Designing a nanobody against a bacterial cupin

A surface made of strands and glycine-rich loops poses a particular chemical problem. Much of what it exposes is backbone and charged side chains, groups that water already satisfies, so a binder must make up for the hydrogen bonds it displaces while covering whatever nonpolar surface is available. The site considered here is largely of this kind and belongs to a quercetin dioxygenase-like cupin family protein from Pseudomonadota.

The target sequence is: MTDRQNPLPWVETGGGVSRRVLSHSPEVMLVEFRFGPDGFGAPHHHPHIQATYVREGRFEFTIDGVAHVISAGDTLIVPSNAVHSCRALEPGTLIDVFTPRRDDFL

The starting nanobody is: QLQLVESGGGLVQAGGSMRLSCAASGTIDDILVGWHRQAPGKQRELVARIIEEYTEYDDSVKGRFTISRDNTKNTVYLQMNSLKVEDTAVYYCAAEKVTWYGSEPAKTYWGQGTQVTVSS

The predicted pose of the binder on its target:
Amino acid sequence: MTDRQNPLPWVETGGGVSRRVLSHSPEVMLVEFRFGPDGFGAPHHHPHIQATYVREGRFEFTIDGVAHVISAGDTLIVPSNAVHSCRALEPGTLIDVFTPRRDDFL
Amino acid sequence: QLQLVESGGGLVQAGGSMRLSCAASGTIDDILVGWHRQAPGKQRELVARIIEEYTEYDDSVKGRFTISRDNTKNTVYLQMNSLKVEDTAVYYCAAEKVTWYGSEPAKTYWGQGTQVTVSS
């Protein structure tokens, strides 16, 4: 049993977006999302609470119909089951934390 | 495999209108469908895309083009109004099965393209 984990492979999600699981436990999961120039995370929702950190780039992140323009260093919280979407204004990377773990990513 | 067939292209006078259709061989529920275009000597560019009720447009076509879908016919439409010579291109339909759930990678399916020529 070790505390360090290697990232899982990249998965192409469509819309010019890729993700990979960085680390996880039953309670929490850290996921990297990479957005290309026209990257679009289509609207969806999930019961997991999500914290999003912009590592690089600039994004229009919409939560329950309210758009937020965010850039490197910015953060936001997506409440449980809130409908959200994200489009790249500049290519970049989001780091998302989910609680509990997104088992569907494994 | 999902197959896409574009139709509706042709020759049109500047200022005119044209509707493109993209018929899919299977359901387009939870499928991100986009229209892309490639003008001579240019790279293919996204024009508009739709998933369920959500739509997005390139700035160059906002207010002139409308993307819509009919899930009972598994068809996506691009209504193009106020056409300009600069809109001349081969228009391609692309479908991406997005993988918000599960570990399988997305796959992109492309149509054969339909020529749109806008004459002055």

All structures and outcomes here are computed predictions, and none has been tested in the laboratory. Numbering runs sequentially along each chain and follows no antibody convention.

In the starting model, the binder's CDR3 loop runs beside target residues Glu12 to Gly15 and places Trp100 against the target's Thr13, Gly41, Ala42 and His44. CDR2 meets the target loop from Asp38 to Pro43, along with Arg87. Each round makes one or more replacements in the template, the best binder so far, and is judged against it.

Round 1 tries E56S+A106R. The binder's Glu56, in CDR2, forms a salt bridge with target Arg87, while Ala106, in CDR3, pairs its backbone with target Glu12 and rests against Thr13. The variant comes out behind in the prediction. It has no reliable docked arrangement, so its contacts cannot be read. Arginine may be too bulky beside the strand, but either replacement could be responsible.

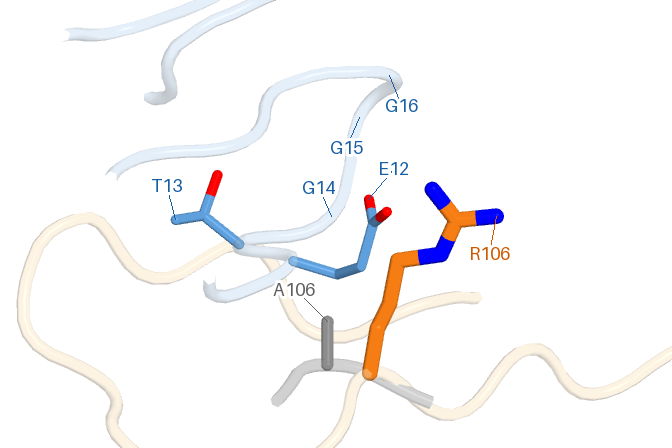
A106R is shown near target Glu12, Thr13 and Gly14, with the old side chain in gray, the new one in orange and target residues in blue. In every panel, a dashed line is a polar contact in that particular model; the text goes by what most predictions agree on, which may be fewer bonds.

Round 2, E104P+A106E, changes the same alanine along with CDR3's Glu104, which only brushes target Val11 and Glu12. This pair is expected to reduce affinity, and the model cannot place the binder with confidence. Proline could restrict the loop, or the new glutamate could be repelled by target Glu12.

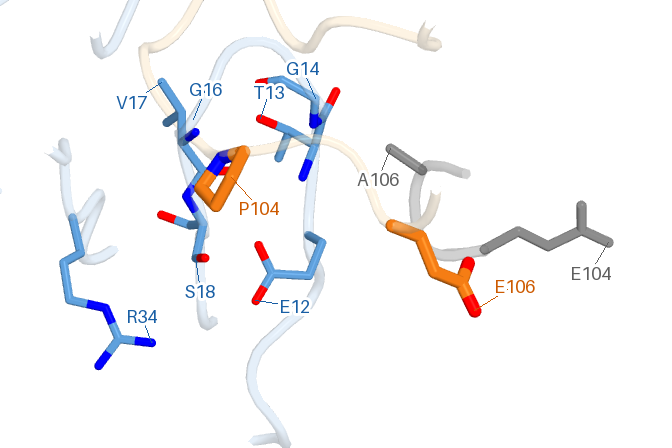
E104P+A106E is laid onto the template's pose near target Glu12, Thr13 and Gly14.

In round 3, E96D+P105A alters two CDR3 residues. Glu96 lies against target Gly14 and hydrogen-bonds to the backbone of Gly15, and Pro105 grazes target Val11 and Glu12. The prediction is about level, so the template stays. Both new residues keep those contacts, and binder Tyr54 gains one with target Phe40. A shorter acid apparently does the same job at position 96.

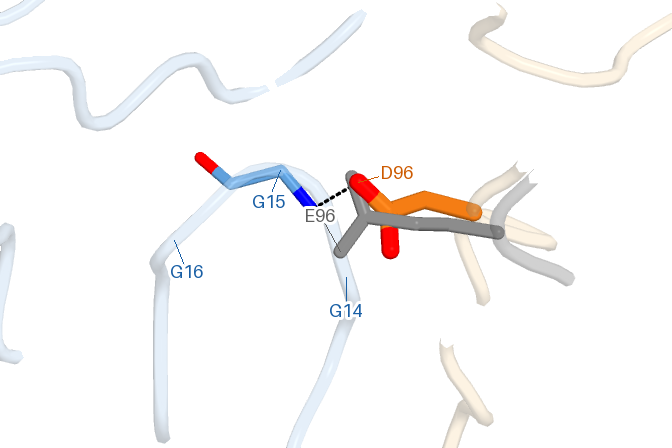
E96D is shown beside target Gly14, Gly15 and Gly16.

Round 4 makes the single replacement R49L in CDR2, where Arg49 hydrogen-bonds to the backbone of target Asp38 and lies against Phe40. Leucine falls behind in the prediction, with no dependable pose. It could cover an aromatic ring, but its side chain cannot donate a hydrogen bond, which suggests that arginine's reach and polar tip matter here.

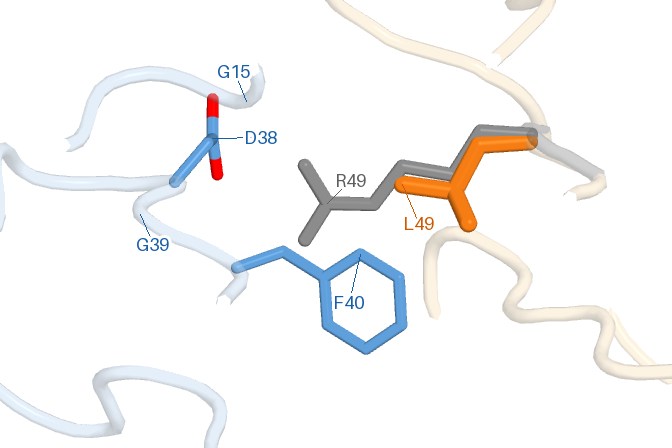
R49L is superimposed on the template's pose near target Asp38, Gly39 and Phe40.

Round 5 tests K97N at a CDR3 lysine that has only marginal contact with target Thr13. Predicted affinity is essentially unchanged, and the replacement is not kept. Asn97 skims target Thr13 and Gly14, while binder Thr99, Trp100 and Tyr101 lose hydrogen bonds to the target. The contacts do not explain why those losses cost so little.

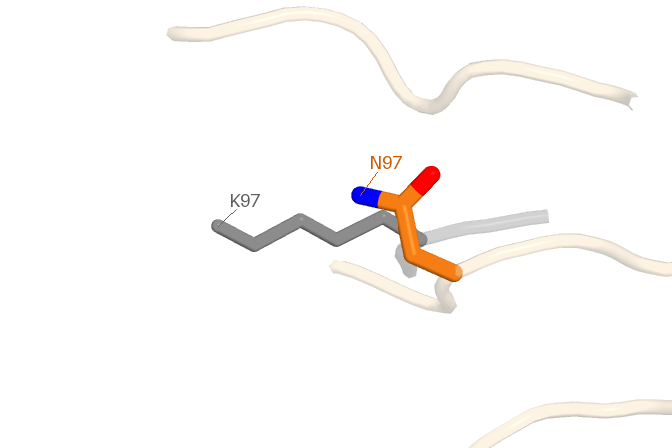
K97N is shown with no target residue close enough to draw.

Round 6 combines V98E+S103Q in CDR3. Val98 lightly touches target Thr13 and Gly14, and Ser103 sits loosely by target Val11, Arg19 and Asp104 to Leu106. The combination is expected to reduce affinity. No trustworthy complex emerges, so a partly buried charge at 98 and crowding at 103 remain only possibilities.

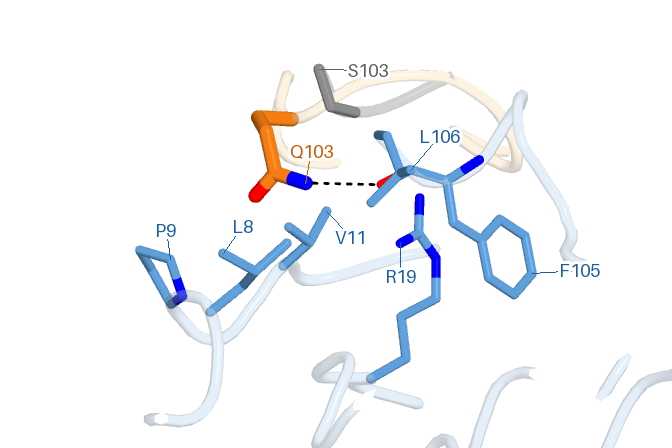
S103Q is shown among target residues including Val11, Arg19, Phe105 and Leu106.

Round 7 introduces T99Y+A106Y. CDR3's Thr99 hydrogen-bonds with target Glu12, Thr13 and Arg19, and Ala106 adjoins the same stretch of strand. The prediction puts this variant behind and leaves its placement uncertain. The rings may obstruct the close approach that backbone pairing needs. Every larger residue tried at 106 has been in a losing variant, though never alone.

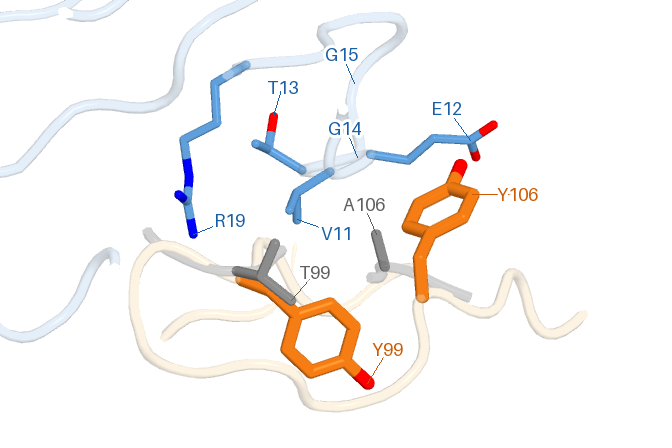
T99Y+A106Y is shown with target Glu12, Thr13 and Arg19.

Round 8 makes three replacements, E56D+K97N+P105S. Binder Glu56 holds the salt bridge to target Arg87, whereas Lys97 and Pro105 lie at the fringe of the target strand from Val11 to Thr13. The variant comes out ahead in the prediction and becomes the template. Ser105 now sits against target Glu12 and hydrogen-bonds to its backbone, binder Trp100 gains contact with target Phe33, and Asp56 and Asn97 touch the target only lightly. Serine offers hydrogen-bond donors that proline lacks and is a plausible contributor, especially as K97N alone was neutral, but its effect is not isolated.

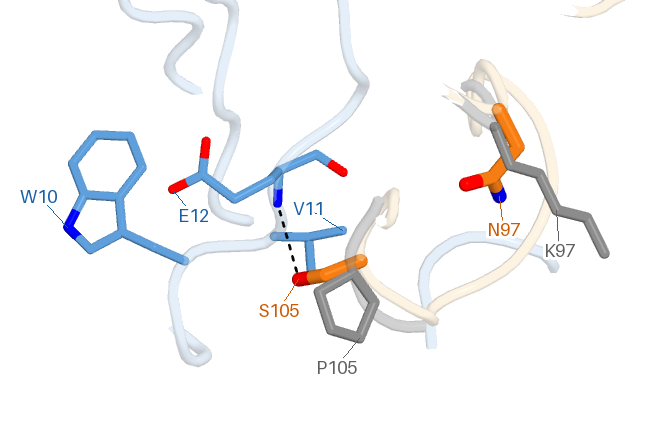
K97N+P105S is shown with target Trp10, Val11 and Glu12.

Round 9 turns to CDR1 with I31M, where the isoleucine has no persistent contact with the target. The replacement is expected to enhance affinity and is carried forward. Met31 makes no lasting contact either, so the interface does not explain the gain. An effect on the binder's own loop packing is conceivable.

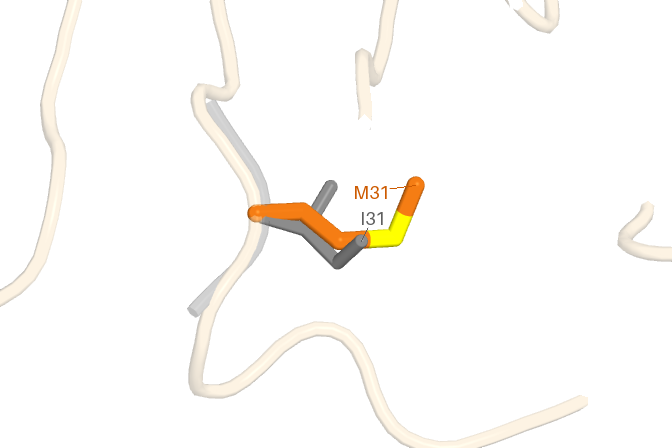
I31M is shown with no target residue near enough to appear.

Round 10 applies R49Y+Y101F+G102L. Binder Arg49 engages target Asp38 and Phe40. In CDR3, Tyr101 lies against target His44 and bonds to the backbone of His45, while the backbone of Gly102 bonds to target Arg19 and Asp104. The result is far behind in the prediction, without a credible pose. Removing both the arginine tip and the hydroxyl at 101 may loosen separate parts of the interface at once, and leucine's share is unknown.

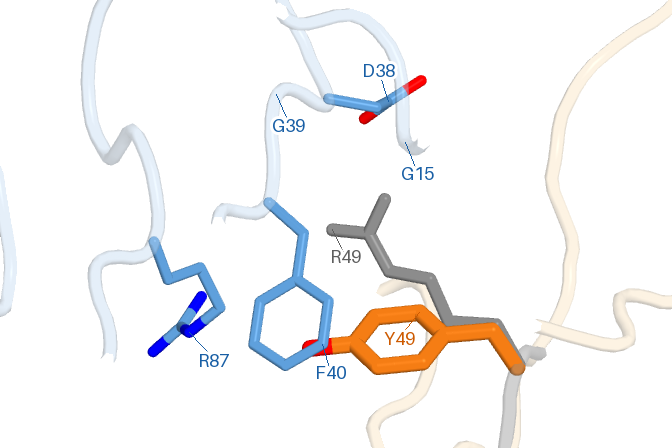
R49Y is laid onto the template's pose near target Asp38, Phe40 and Arg87.

In round 11, N97Y replaces a binder asparagine that just reaches target Thr13 and Gly14. This is expected to reduce affinity sharply. Tyr97 touches the same residues just as lightly, but binder Thr99 loses hydrogen bonds to target Glu12 and Arg19, and Trp100 leaves target Thr13, although Tyr101 gains contact with target Asp104. Since lysine and asparagine are both tolerated, the bulky ring probably acts by reshaping CDR3.

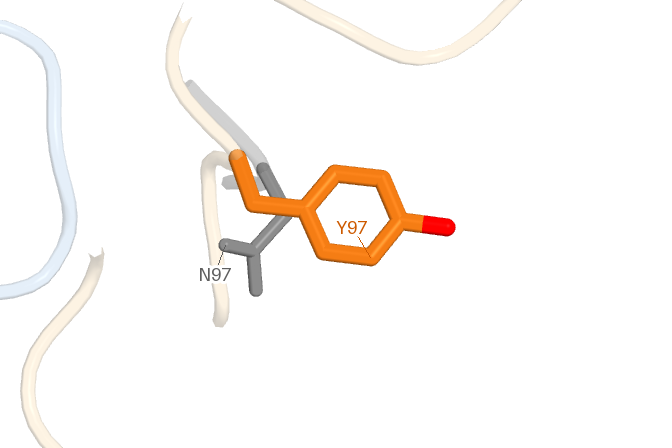
N97Y is shown without target residues, none being close enough.

Round 12 tries D56E+Y101F+S103G. As the template is now modelled, Asp56 forms a salt bridge with target Arg87, Tyr101 engages target His44 and His45, and Ser103 pairs backbones with target Asp104. The variant comes out behind in the prediction. Glu56 keeps the salt bridge, but Phe101 and Gly103 lose their predecessors' hydrogen bonds, and binder Trp100 loses target Phe33 and its bond to Ala42. The missing hydroxyl at 101 and a more flexible backbone at 103 are both likely suspects.

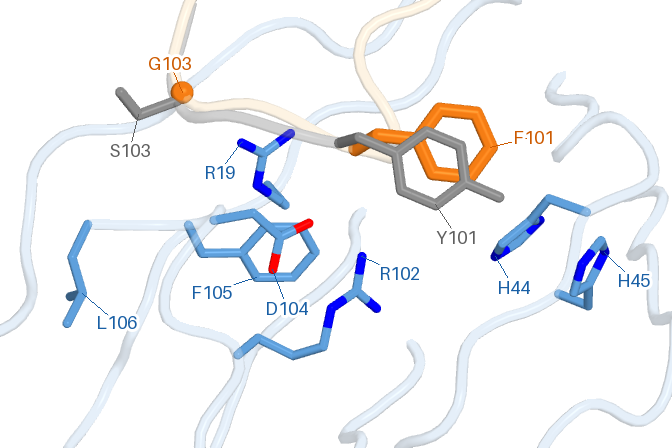
Y101F+S103G is shown with target Arg19, His44, His45 and Asp104.

Round 13, D56K+G102E, changes the binder aspartate paired with target Arg87 and the glycine bonded to target Arg19 and Asp104. A large reduction in affinity is expected, and the model settles on no clear arrangement. Repulsion is a reasonable inference, since lysine would face target Arg87 and glutamate would approach target Asp104.

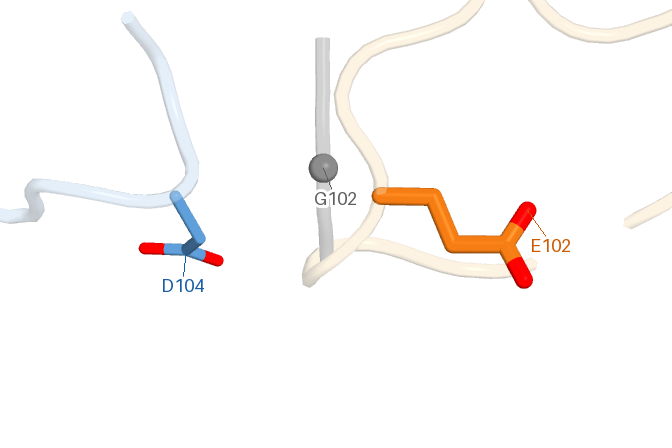
G102E is superimposed on the template's pose beside target Asp104.

Round 14 pairs R49K+D56T in CDR2, at the residues that meet target Asp38 and Phe40, and target Arg87, respectively. It lands far behind in the prediction, with no reliable pose. Lysine keeps the positive charge but lacks arginine's flat, hydrogen-bonding end group, so charge alone may be insufficient at 49. Threonine could also contribute.

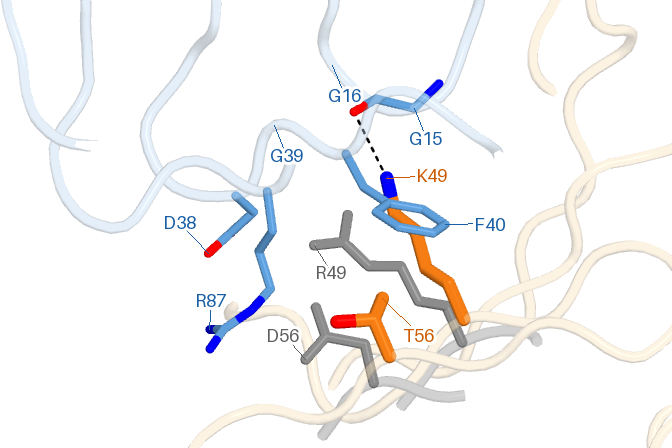
R49K+D56T is shown with target Asp38, Phe40 and Arg87.

Round 15 tests I51L at a CDR2 isoleucine nestled against target Phe40 and Ala42. The swap is expected to reduce affinity. Leu51 only grazes that loop, and binder Tyr54 shifts from target Pro43 to Phe40. Farther off, Thr99 loses a bond to target Arg19, and target Thr13 trades contact with Trp100 for Ala106. The two side chains are isomers, so the position of the branch seems to determine the fit.

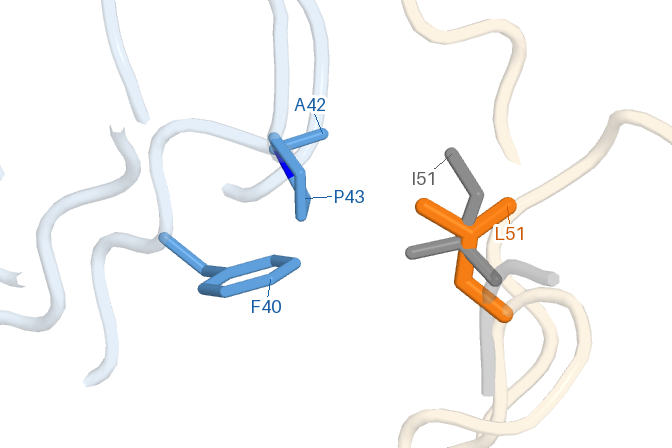
I51L is shown against target Phe40, Ala42 and Pro43.

Round 16 makes D56N+G102K, again changing the binder's partner for target Arg87 and the glycine that bonds to target Arg19 and Asp104. This variant comes out ahead in the prediction, and both replacements enter the template. Asn56 scarcely meets Arg87, so that salt bridge appears dispensable. Lys102 keeps the backbone bond to Arg19, and binder Ser103 now settles against target Phe105 and Leu106, although Trp100 gives up packing with target Ala42 and a bond to His44. Lysine may suit the nearby acidic Asp104, but no salt bridge is seen, and neither replacement is tested alone.

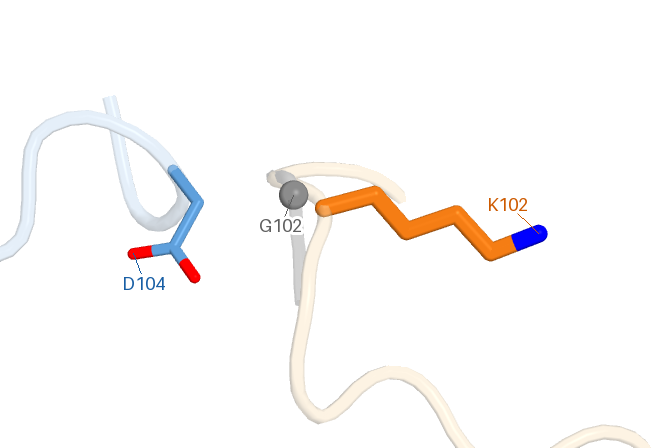
G102K is shown beside target Asp104.

Round 17 applies N56H+Y101G+K102G. Binder Asn56 lies loosely by target Arg87, Tyr101 bonds to the backbone of target His45, and Lys102 bonds to target Arg19. The prediction places the variant far behind. His56 rests against Arg87 and Gly102 regains the bond to target Asp104, but Gly101 no longer reaches His45. Binder Thr99 loses hydrogen bonds to target Glu12, Thr13 and Arg19, even as it and Trp100 pick up other contacts. Adjacent glycines may leave CDR3 too flexible to hold its shape.

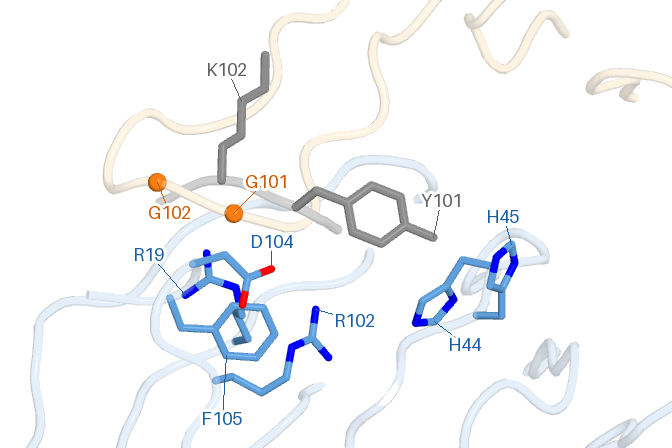
Y101G+K102G is shown with target Arg19, His44, His45 and Asp104.

Round 18, Y101S+S105K, changes binder residues that hydrogen-bond to the target backbone at His45 and Glu12, respectively. It is expected to reduce affinity greatly. Ser101 merely brushes target Asp104, Lys105 finds no stable partner, and Thr99 loses bonds to target Glu12 and Arg19. Binder Lys62 also ends up near the like-charged target Arg87. Some new packing by Trp100 and Ala106 apparently cannot offset the lost hydrogen bonds.

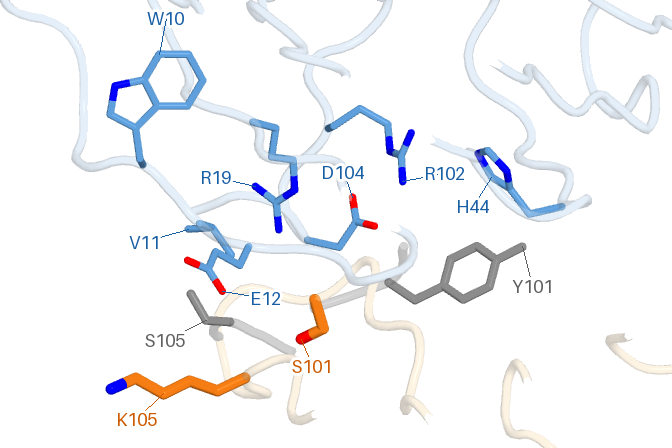
Y101S+S105K is shown with target Glu12, Arg19, His44 and Asp104.

The best design is the template from round 16, which carries I31M+E56N+K97N+G102K+P105S. It comes out far ahead of the starting nanobody in the prediction, with a confidently modelled interface.

Its sequence is: QLQLVESGGGLVQAGGSMRLSCAASGTIDDMLVGWHRQAPGKQRELVARIIEEYTNYDDSVKGRFTISRDNTKNTVYLQMNSLKVEDTAVYYCAAENVTWYKSESAKTYWGQGTQVTVSS

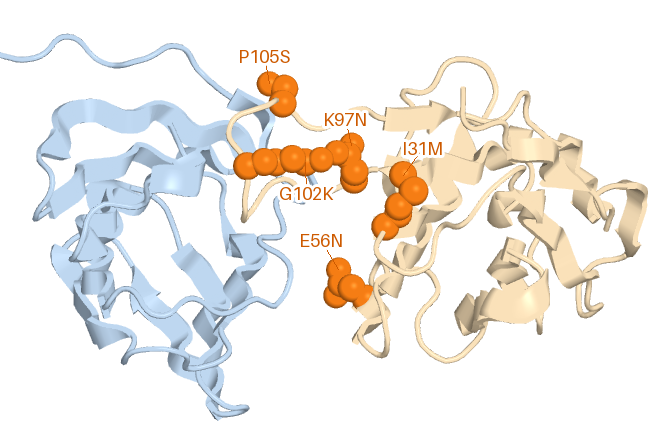
The final complex is shown with the target in pale blue, the binder in pale orange and the side chains that differ from the start as orange spheres.

The predictions favor a binder that satisfies this target's exposed backbone. In CDR3, that means an acid at 96 for target Gly15, threonine at 99 for target Glu12, Thr13 and Arg19, and small residues, serine at 105 and alanine at 106, beside target Glu12. Trp100, never replaced, supplies broad packing against target Thr13, Phe33, Gly41 and His44. Tyr101 reaches the backbone of target His45 and Ser103 fits against target Asp104 to Leu106. Every variant lacking either falls behind, though always with other replacements present.

Outside CDR3, the predictions favor arginine at 49 and isoleucine at 51 against the target's Asp38 to Pro43 loop, flanked by the binder's unchanged Leu32, Leu46 and Tyr54. They also favor methionine at 31, for reasons the contacts do not reveal, and neutral asparagine at 56 together with lysine at 102. They argue against a bulky ring at 97 and leucine at 49 or 51. With less certainty, because the replacements came in groups, they also disfavor large side chains at 99, 105 and 106, glycine at 101 or 103, and like charges facing target Glu12, Arg87 or Asp104.